Substitutions in a minibinder against an RNA recognition motif

The target is an RNA recognition motif from Mucilaginibacter.

Target sequence: MAKLFVVGFSREMDEISLLELFTTYCTVGTLTIVRDQETNESRCFGFVTVLDPAGAKRAIEALDGIVIDGRTISVRLTGNETSQKQEPARPFSRKPDQGSKTQRAKRPRR

Starting binder sequence: GEEEIEVEGPVDPEMQEIIRMALEILEEEEPDDEIKFYLETIEIPPNGGTPRYRRYPVTRRRRRNQ

Folding the sequences together gives this model.
């Protein structure tokens, strides 16, 4: 599963309309809009849980930057950041530790 | 101080994460002692069926030593 952060839509955007945008590109499990408790007005951001990670990528590619009712929508992944990649410095080094019996031939003179 | 977050209804770990993310955004907008919002959620069954609508009212209060 992947979670998307969506922001920039108008206060008139409701949950159903936003859902229809996303279901074209991905399999939505849950869609959430944040609203003010006192006024019930949308805070104009929300989150979409997508069951299909490839679908989440399609939705970002299709919907991020789209303009609806004169407003530009932003869509991105939440908290799914690759903080680091495995960097294979020497991926083919089998075992550097032959030193269980390190035969230090005599130190080279310098 | 301490913070106290109240949510009505059952809250699983995924919804807890959404609540935290929403709070981070709302705290940047208004650093009030109390933040009130609700999450209006639609759950979509993968094999058809009726979408399920839920609301999660959330209140975050900072505890003050008075």
């Amino acid at each position: 599963m992947a979670k998307l952060f969506v922001v920039g839509f108008s206060r008139e955007m409701d949950e159903i309309s936003l859902l229809e945008l996303f279901t074209t590109y991905c399999t939505v499990g849950t869609l959430t809009i944040v609203r003010d408790q006192e006024t019930n007005e949308s805070r104009c951001f929300g989150f979409v849980t997508v069951l299909d990670p490839a679908g989440a990528k399609r939705a970002i590619e299709a919907l991020d930057g789209i303009v609806i009712d004169g407003r530009t929508i932003s869509v991105r992944l939440t908290g799914n950041e690759t903080s680091q990649k495995q960097e294979p410095a020497r991926p083919f080094s089998r075992k550097p530790d032959q030193g269980s019996k390190t035969q230090r031939a005599k130190r080279p003179r310098r | 101080g301490e913070e106290e977050i109240e949510v009505e209804g059952p809250v699983d770990p995924e919804m807890q994460e959404i609540i935290r993310m929403a709070l981070e955004i709302l705290e940047e907008e208004e650093p009030d002692d109390e933040i009130k919002f609700y999450l209006e959620t639609i759950e979509i069954p993968p094999n058809g069926g009726t979408p399920r609508y839920r609301r999660y009212p959330v209140t975050r209060r900072r505890r003050r030593n008075q």

Every structure and effect on binding described here comes from computation, not experiment.

Q: In trial 1, do Lys36 to Arg and Leu39 to Ile weaken predicted binding?

A: No, it is about equivalent, and the starting design remains the running best. Both sit in the binder's second strand. Arg36 keeps lysine's contact with target Gln37 and adds a hydrogen bond, while Ile39 retains target Thr32 but loses Val34. These changes, and small ones elsewhere, may cancel out.

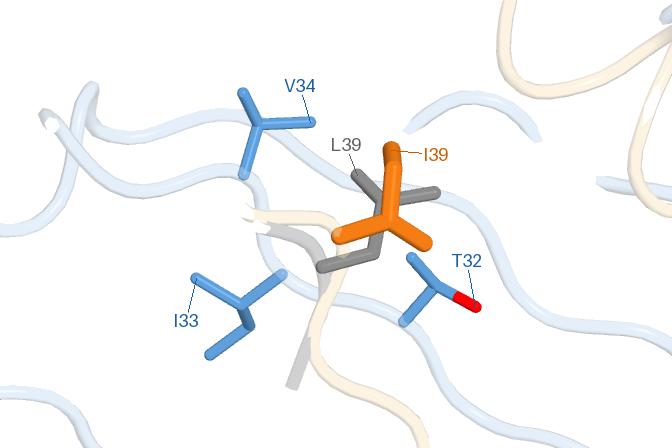
Leu39 to Ile beside target Thr32, Ile33 and Val34, with the old side chain gray, the new one orange and target residues blue. Each close-up shows one of several predicted models, with close polar atoms joined by dashes; a bond that most other predictions lack is treated as absent in the text.

Q: Are trial 2's Glu14 to Val, Ile25 to Thr and Glu40 to Asp worth keeping?

A: Yes, predicted binding improves, making this the running best. In the binder's helix, Val14 gives up glutamate's contact with target Lys3 and only grazes Met1 and Thr49, while Thr25 keeps target Phe45 but loses Phe5. In the second strand, Asp40 preserves the backbone hydrogen bond to target Ile33 and the salt bridge to Arg35. It stays near the target's acidic Glu15 but no longer presses against it, which may ease repulsion. No single substitution can be credited.

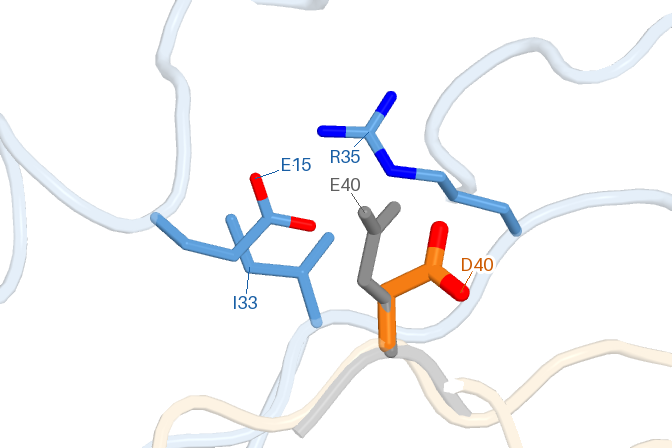
Glu40 to Asp with target Glu15, Ile33 and Arg35.

Q: Is trial 3, with Lys36 to Tyr, Tyr38 to Asp and Arg55 to Glu, a gain in affinity?

A: No, predicted affinity falls sharply, and the trio is discarded. Previously, binder Lys36 and Tyr38 lay against target Gln37, Tyr38 paired its backbone with target Arg35, and third-strand Arg55 hydrogen-bonded to target Asn40. The variant cannot be placed reliably, so its contacts are unknown. Trading a ring for a small acid near target Asp36 could be costly, but any of the three may be responsible.

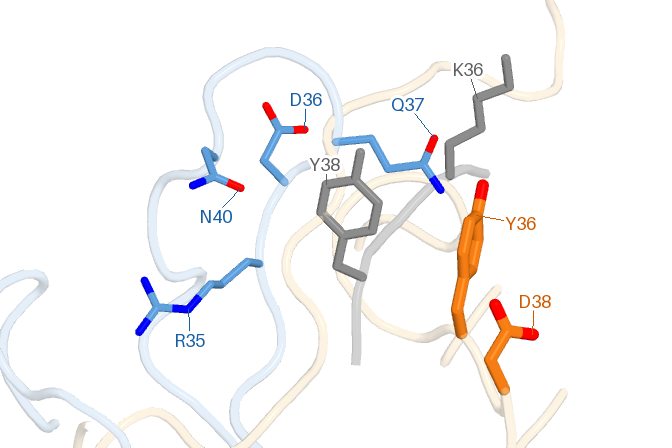
Tyr38 to Asp and Lys36 to Tyr, laid onto the earlier design's pose, with target Arg35, Asp36, Gln37 and Asn40.

Q: Up, down or flat: binding after trial 4's Glu8 to Asn and Glu17 to Asp?

A: Flat in the prediction, so neither is kept. Binder loop position 8 has no lasting target contact either way. In the helix, Asp17 touches target Lys3 as glutamate did and adds a salt bridge, with no evident benefit.

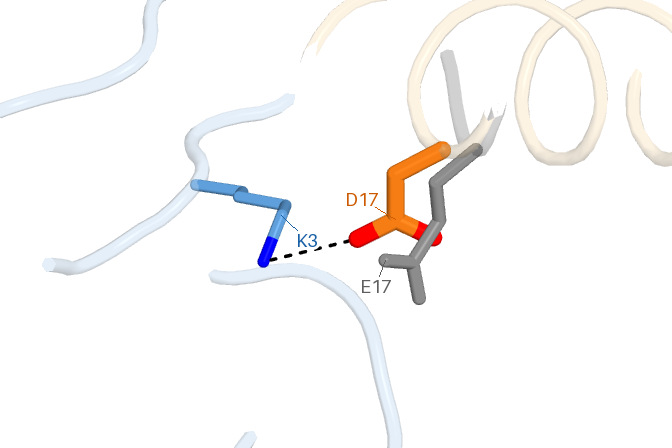
Glu17 to Asp near target Lys3, with the old binder laid onto the new pose.

Q: Do Ala22 to Leu and Lys36 to Gln, in trial 5, make a weaker binder?

A: Yes, it is predicted to be weaker, and both are dropped. Binder Ala22 touches only target Phe47, whereas leucine also reaches Val34 and Phe45. Gln36 stays against target Gln37 and adds a backbone hydrogen bond. However, binder Leu26 loses target Phe45, binder Glu29 loses its salt bridge to target Arg43, and binder Asp40 sits less snugly against Arg35. The bulkier leucine may wedge the helix away, though it is not tested alone.

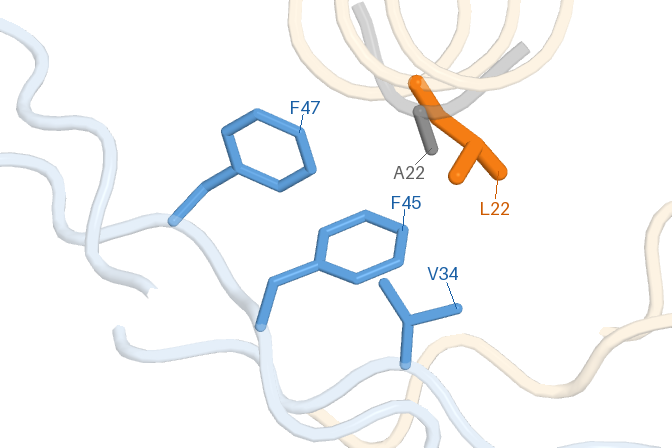
Ala22 to Leu with target Val34, Phe45 and Phe47.

Q: Would trial 6's Glu27 to Asp be worth adopting?

A: Not especially; computed binding barely changes, and Glu27 stays. The substitution shortens an acid in the binder's helix, and neither version steadily touches the target.

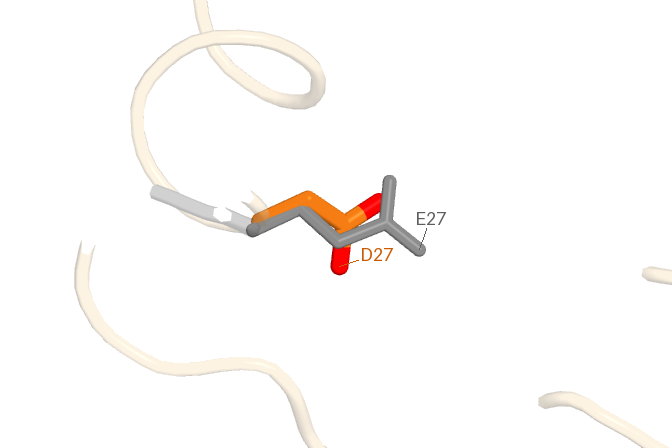
Glu27 to Asp, with no target residue close enough to draw.

Q: Does Glu17 to Asp on its own, in trial 7, raise affinity?

A: No, predicted affinity is unchanged, and the running best stands. Binder Asp17 again adds a salt bridge to target Lys3. Glutamate already brings a negative charge to that lysine, which may leave little to gain.

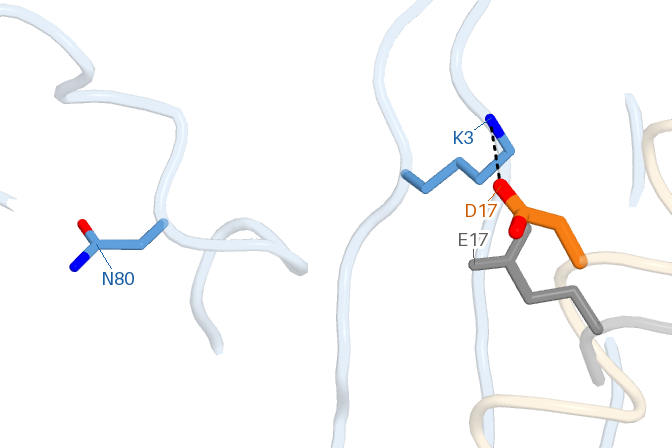
Glu17 to Asp with target Lys3 and Asn80.

Q: Up, down or flat: binding after Glu2 to Pro in trial 8?

A: Up in the prediction, and Pro2 joins the running best. Neither residue at this spot near the binder's N-terminus holds a target contact, although binder Val14 now settles against target Met1. Proline removes a charge and restricts the backbone, so an indirect effect is plausible, but the contacts do not establish one.

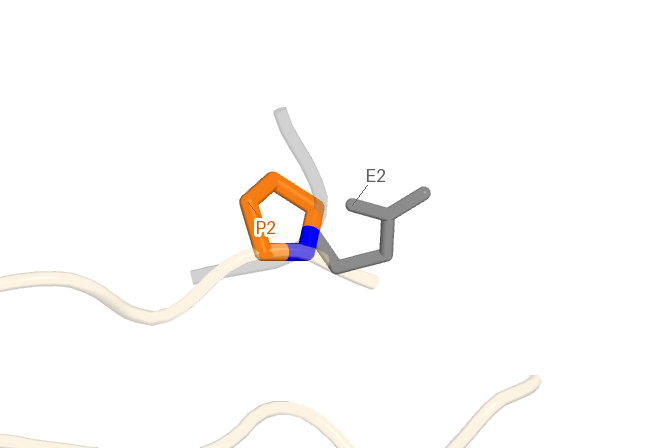
Glu2 to Pro, with no target residue within drawing range.

Q: Does trial 9's Asp32 to Ala weaken binding?

A: No, it is predicted to strengthen it, and Ala32 is carried forward. This position, in the loop after the binder's helix, has no stable target contact before or after. Binder Leu26 gains a contact with target Arg43, so removing the acid may let the helix end settle differently.

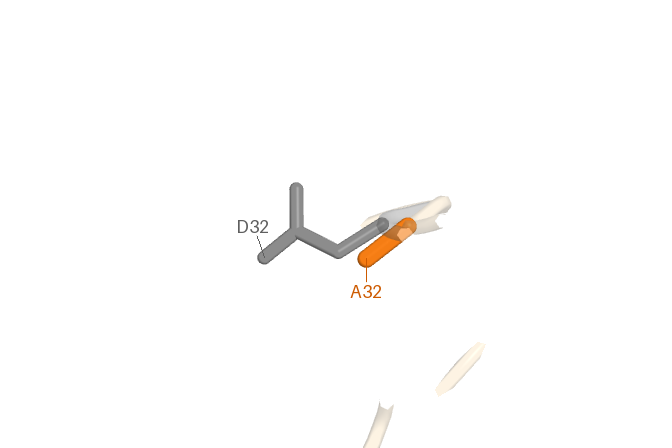
Asp32 to Ala, with no target residue near enough to show.

Q: Are Val14 to Ile and Glu17 to Asp worth keeping from trial 10?

A: Not particularly; modelled binding hardly moves, and neither is retained. Binder Ile14 rests against target Met1 just as valine does, its extra carbon finding no new partner. Binder Asp17 once more forms the salt bridge to target Lys3.

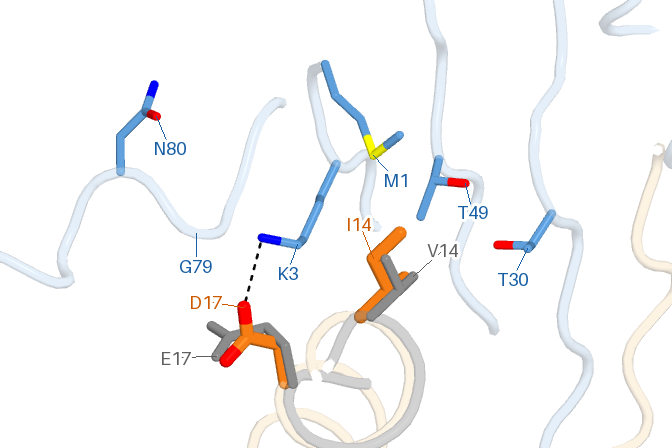
Val14 to Ile and Glu17 to Asp with target Met1, Lys3, Thr30, Thr49, Gly79 and Asn80.

Q: Does trial 11, with Phe37 to Met, Asp40 to Tyr and Val58 to Thr, bring a gain in affinity?

A: No, it greatly reduces predicted affinity, and all three are discarded. Binder Met37 still touches target Val34 but lacks phenylalanine's backbone hydrogen bond to Gln37. Third-strand Thr58 loses valine's backbone bond to that same glutamine. Binder Tyr40 keeps its pairing with target Ile33 and contact with Glu15 but, being uncharged, forfeits the salt bridge to Arg35. New hydrogen bonds from binder Lys36 and Tyr38 evidently do not compensate. The lost charge pair is a reasonable suspect, though the causes cannot be separated.

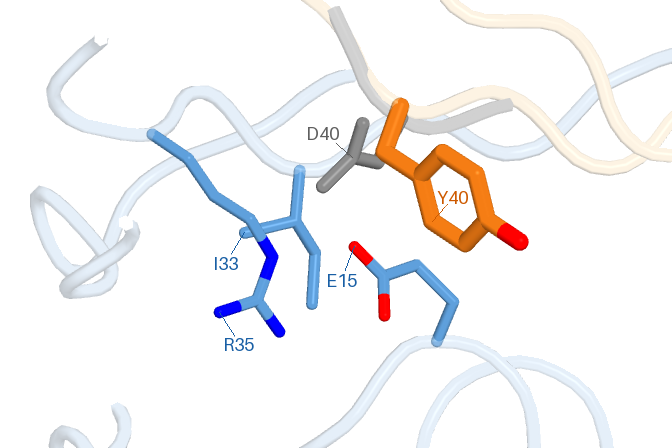
Asp40 to Tyr with target Glu15, Ile33 and Arg35.

Q: Up, down or flat: binding after trial 12's Thr50 to Arg?

A: Flat, as computed, so Thr50 remains. Threonine in this binder loop makes no persistent target contact, and the longer, positive arginine finds none either.

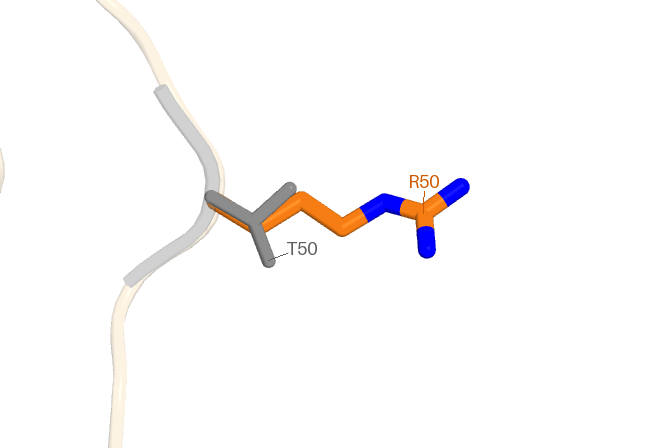
Thr50 to Arg, with no target residue close enough to draw.

Q: Does Glu8 to Asn alone, in trial 13, make the binder weaker?

A: Not weaker, just about equivalent in the prediction, and it is set aside. Neither the acid nor the neutral amide engages the target steadily from this binder loop.

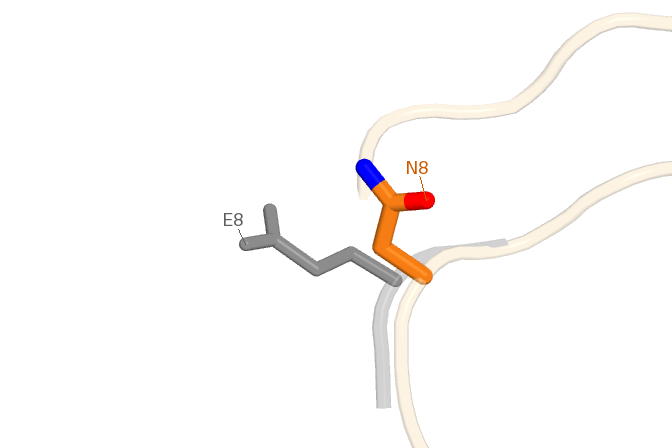
Glu8 to Asn, with no target residue within drawing range.

Q: With Pro2 and Ala32 in place, is Glu17 to Asp worth adopting in trial 14?

A: Not especially; expected binding is much the same, and Glu17 stays. Binder Asp17 again adds the salt bridge to target Lys3, yet the two acids appear interchangeable here.

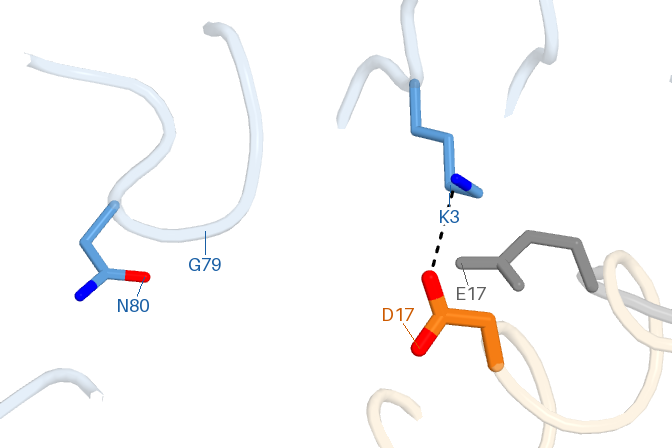
Glu17 to Asp with target Lys3, Gly79 and Asn80.

Q: Is Ile44 to Tyr, in trial 15, a gain-of-affinity substitution?

A: No, predicted affinity holds level, and Ile44 is retained. In the binder's second strand, both residues lie against target Leu19 and Val28 and pair their backbone with Gly29. Tyrosine adds further contact with Gly29, but isoleucine seemingly covers this hydrophobic patch well enough.

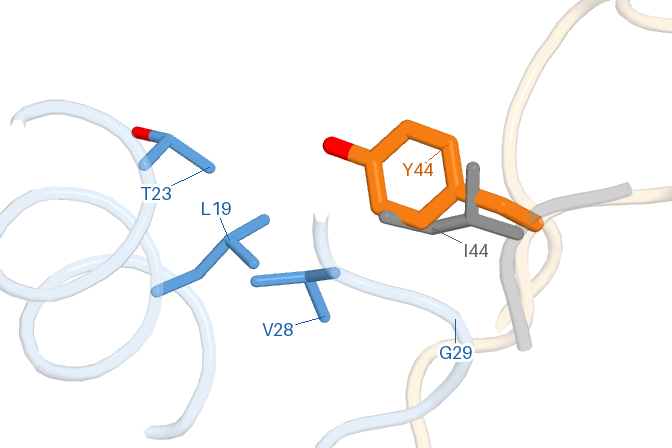
Ile44 to Tyr with target Leu19, Thr23, Val28 and Gly29.

Q: Up, down or flat: binding after Asp12 to Pro in trial 16?

A: Flat in the model, leaving the running best unchanged. Neither residue maintains a target contact from the loop before the binder's helix. Swapping an acid for proline helps the prediction at position 2, but the benefit does not transfer here.

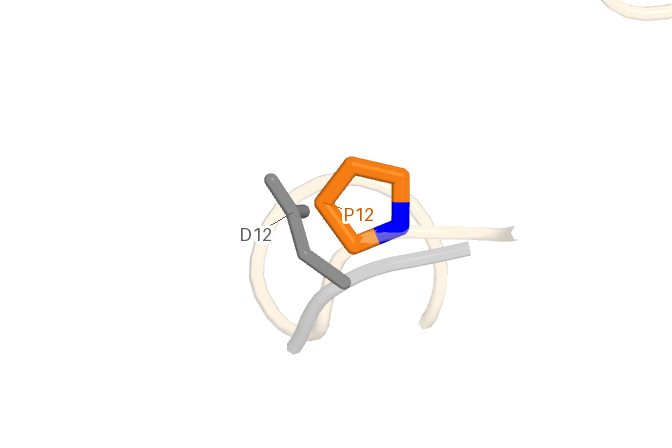
Asp12 to Pro, with no target residue near enough to show.

Q: Do trial 17's Glu8 to Asn and Pro57 to Glu weaken binding?

A: No, predicted binding is stronger, and both enter the running best. Binder Asn8 just brushes target Lys95, and third-strand Glu57 grazes target Gln37 as proline did. The larger change is in the binder's first strand, where Ile5 and Val7 now meet target Phe92 and Ile5 pairs its backbone with target Ser93. Since Asn8 alone makes no clear difference in trial 13, Glu57 or the combination probably matters, though their own contacts do not show how.

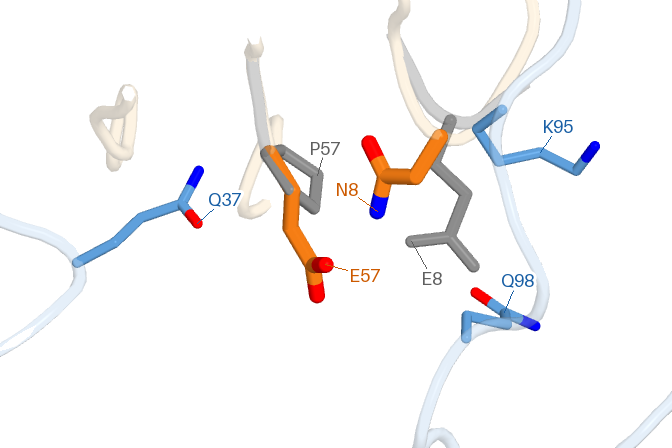
Pro57 to Glu and Glu8 to Asn with target Gln37, Lys95 and Gln98, the old binder laid onto the new pose.

Q: Would Gln16 to Tyr and Tyr38 to Phe, in trial 18, be worth keeping?

A: Not especially; predicted binding barely changes, and neither is adopted. Binder Phe38 keeps tyrosine's backbone bond to target Arg35 and its contacts with Arg35 and Gln37, suggesting the hydroxyl is dispensable. In the helix, Tyr16 loses glutamine's contact with target Phe92, and binder Ile5 and Val7 also let go of that loop. The level outcome casts doubt on how much these loop contacts contribute.

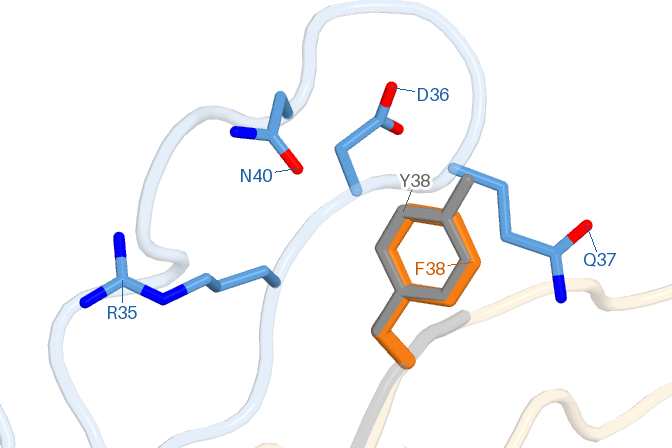
Tyr38 to Phe with target Arg35, Asp36, Gln37 and Asn40.

The overall best is the design from trial 17, predicted to bind far better than the start, with a confidently modelled interface. It carries Glu2 to Pro, Glu8 to Asn, Glu14 to Val, Ile25 to Thr, Asp32 to Ala, Glu40 to Asp and Pro57 to Glu.

Final binder sequence: GPEEIEVNGPVDPVMQEIIRMALETLEEEEPADEIKFYLDTIEIPPNGGTPRYRRYEVTRRRRRNQ

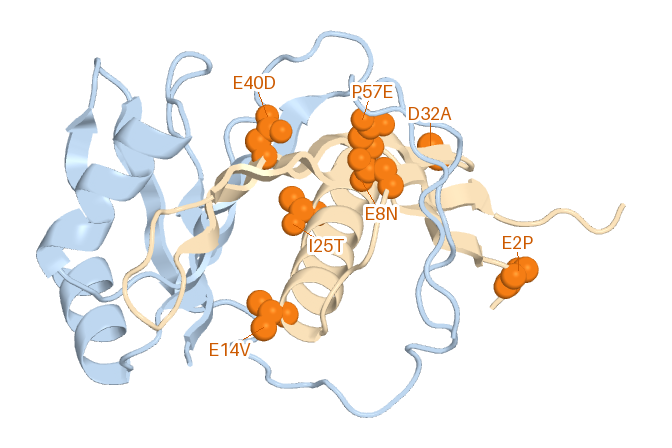
The whole final complex, with the target pale blue, the binder pale orange and side chains that differ from the start as orange spheres.

The predictions favor a binder strand that pairs with the target's sheet, through backbone bonds from binder positions 38, 40, 42 and 44 to target Arg35, Ile33, Leu31 and Gly29. Along it they favor an aromatic ring at 38, an acid at 40 for target Arg35, and hydrophobic side chains at 37, 39, 42 and 44 for target Val34, Ile16, Leu19 and Val28.

In the binder's helix, the favored design sets Ile18, Met21, a small Ala22, Thr25 and Leu26 against the target's aromatic patch of Phe5, Phe45 and Phe47. Acids at binder positions 17 and 29 flank these, meeting target Lys3 and Arg43. Pro2 and Ala32 each help the prediction without steadily touching the target, while the value of engaging target Phe92 is uncertain.

The predictions argue against the combinations that put bulk at binder position 22, remove the ring at 38 or remove the acid at 40, although none of these substitutions is tested alone. They also give little reward for merely adding a contact, as Asp17 and Tyr44 show.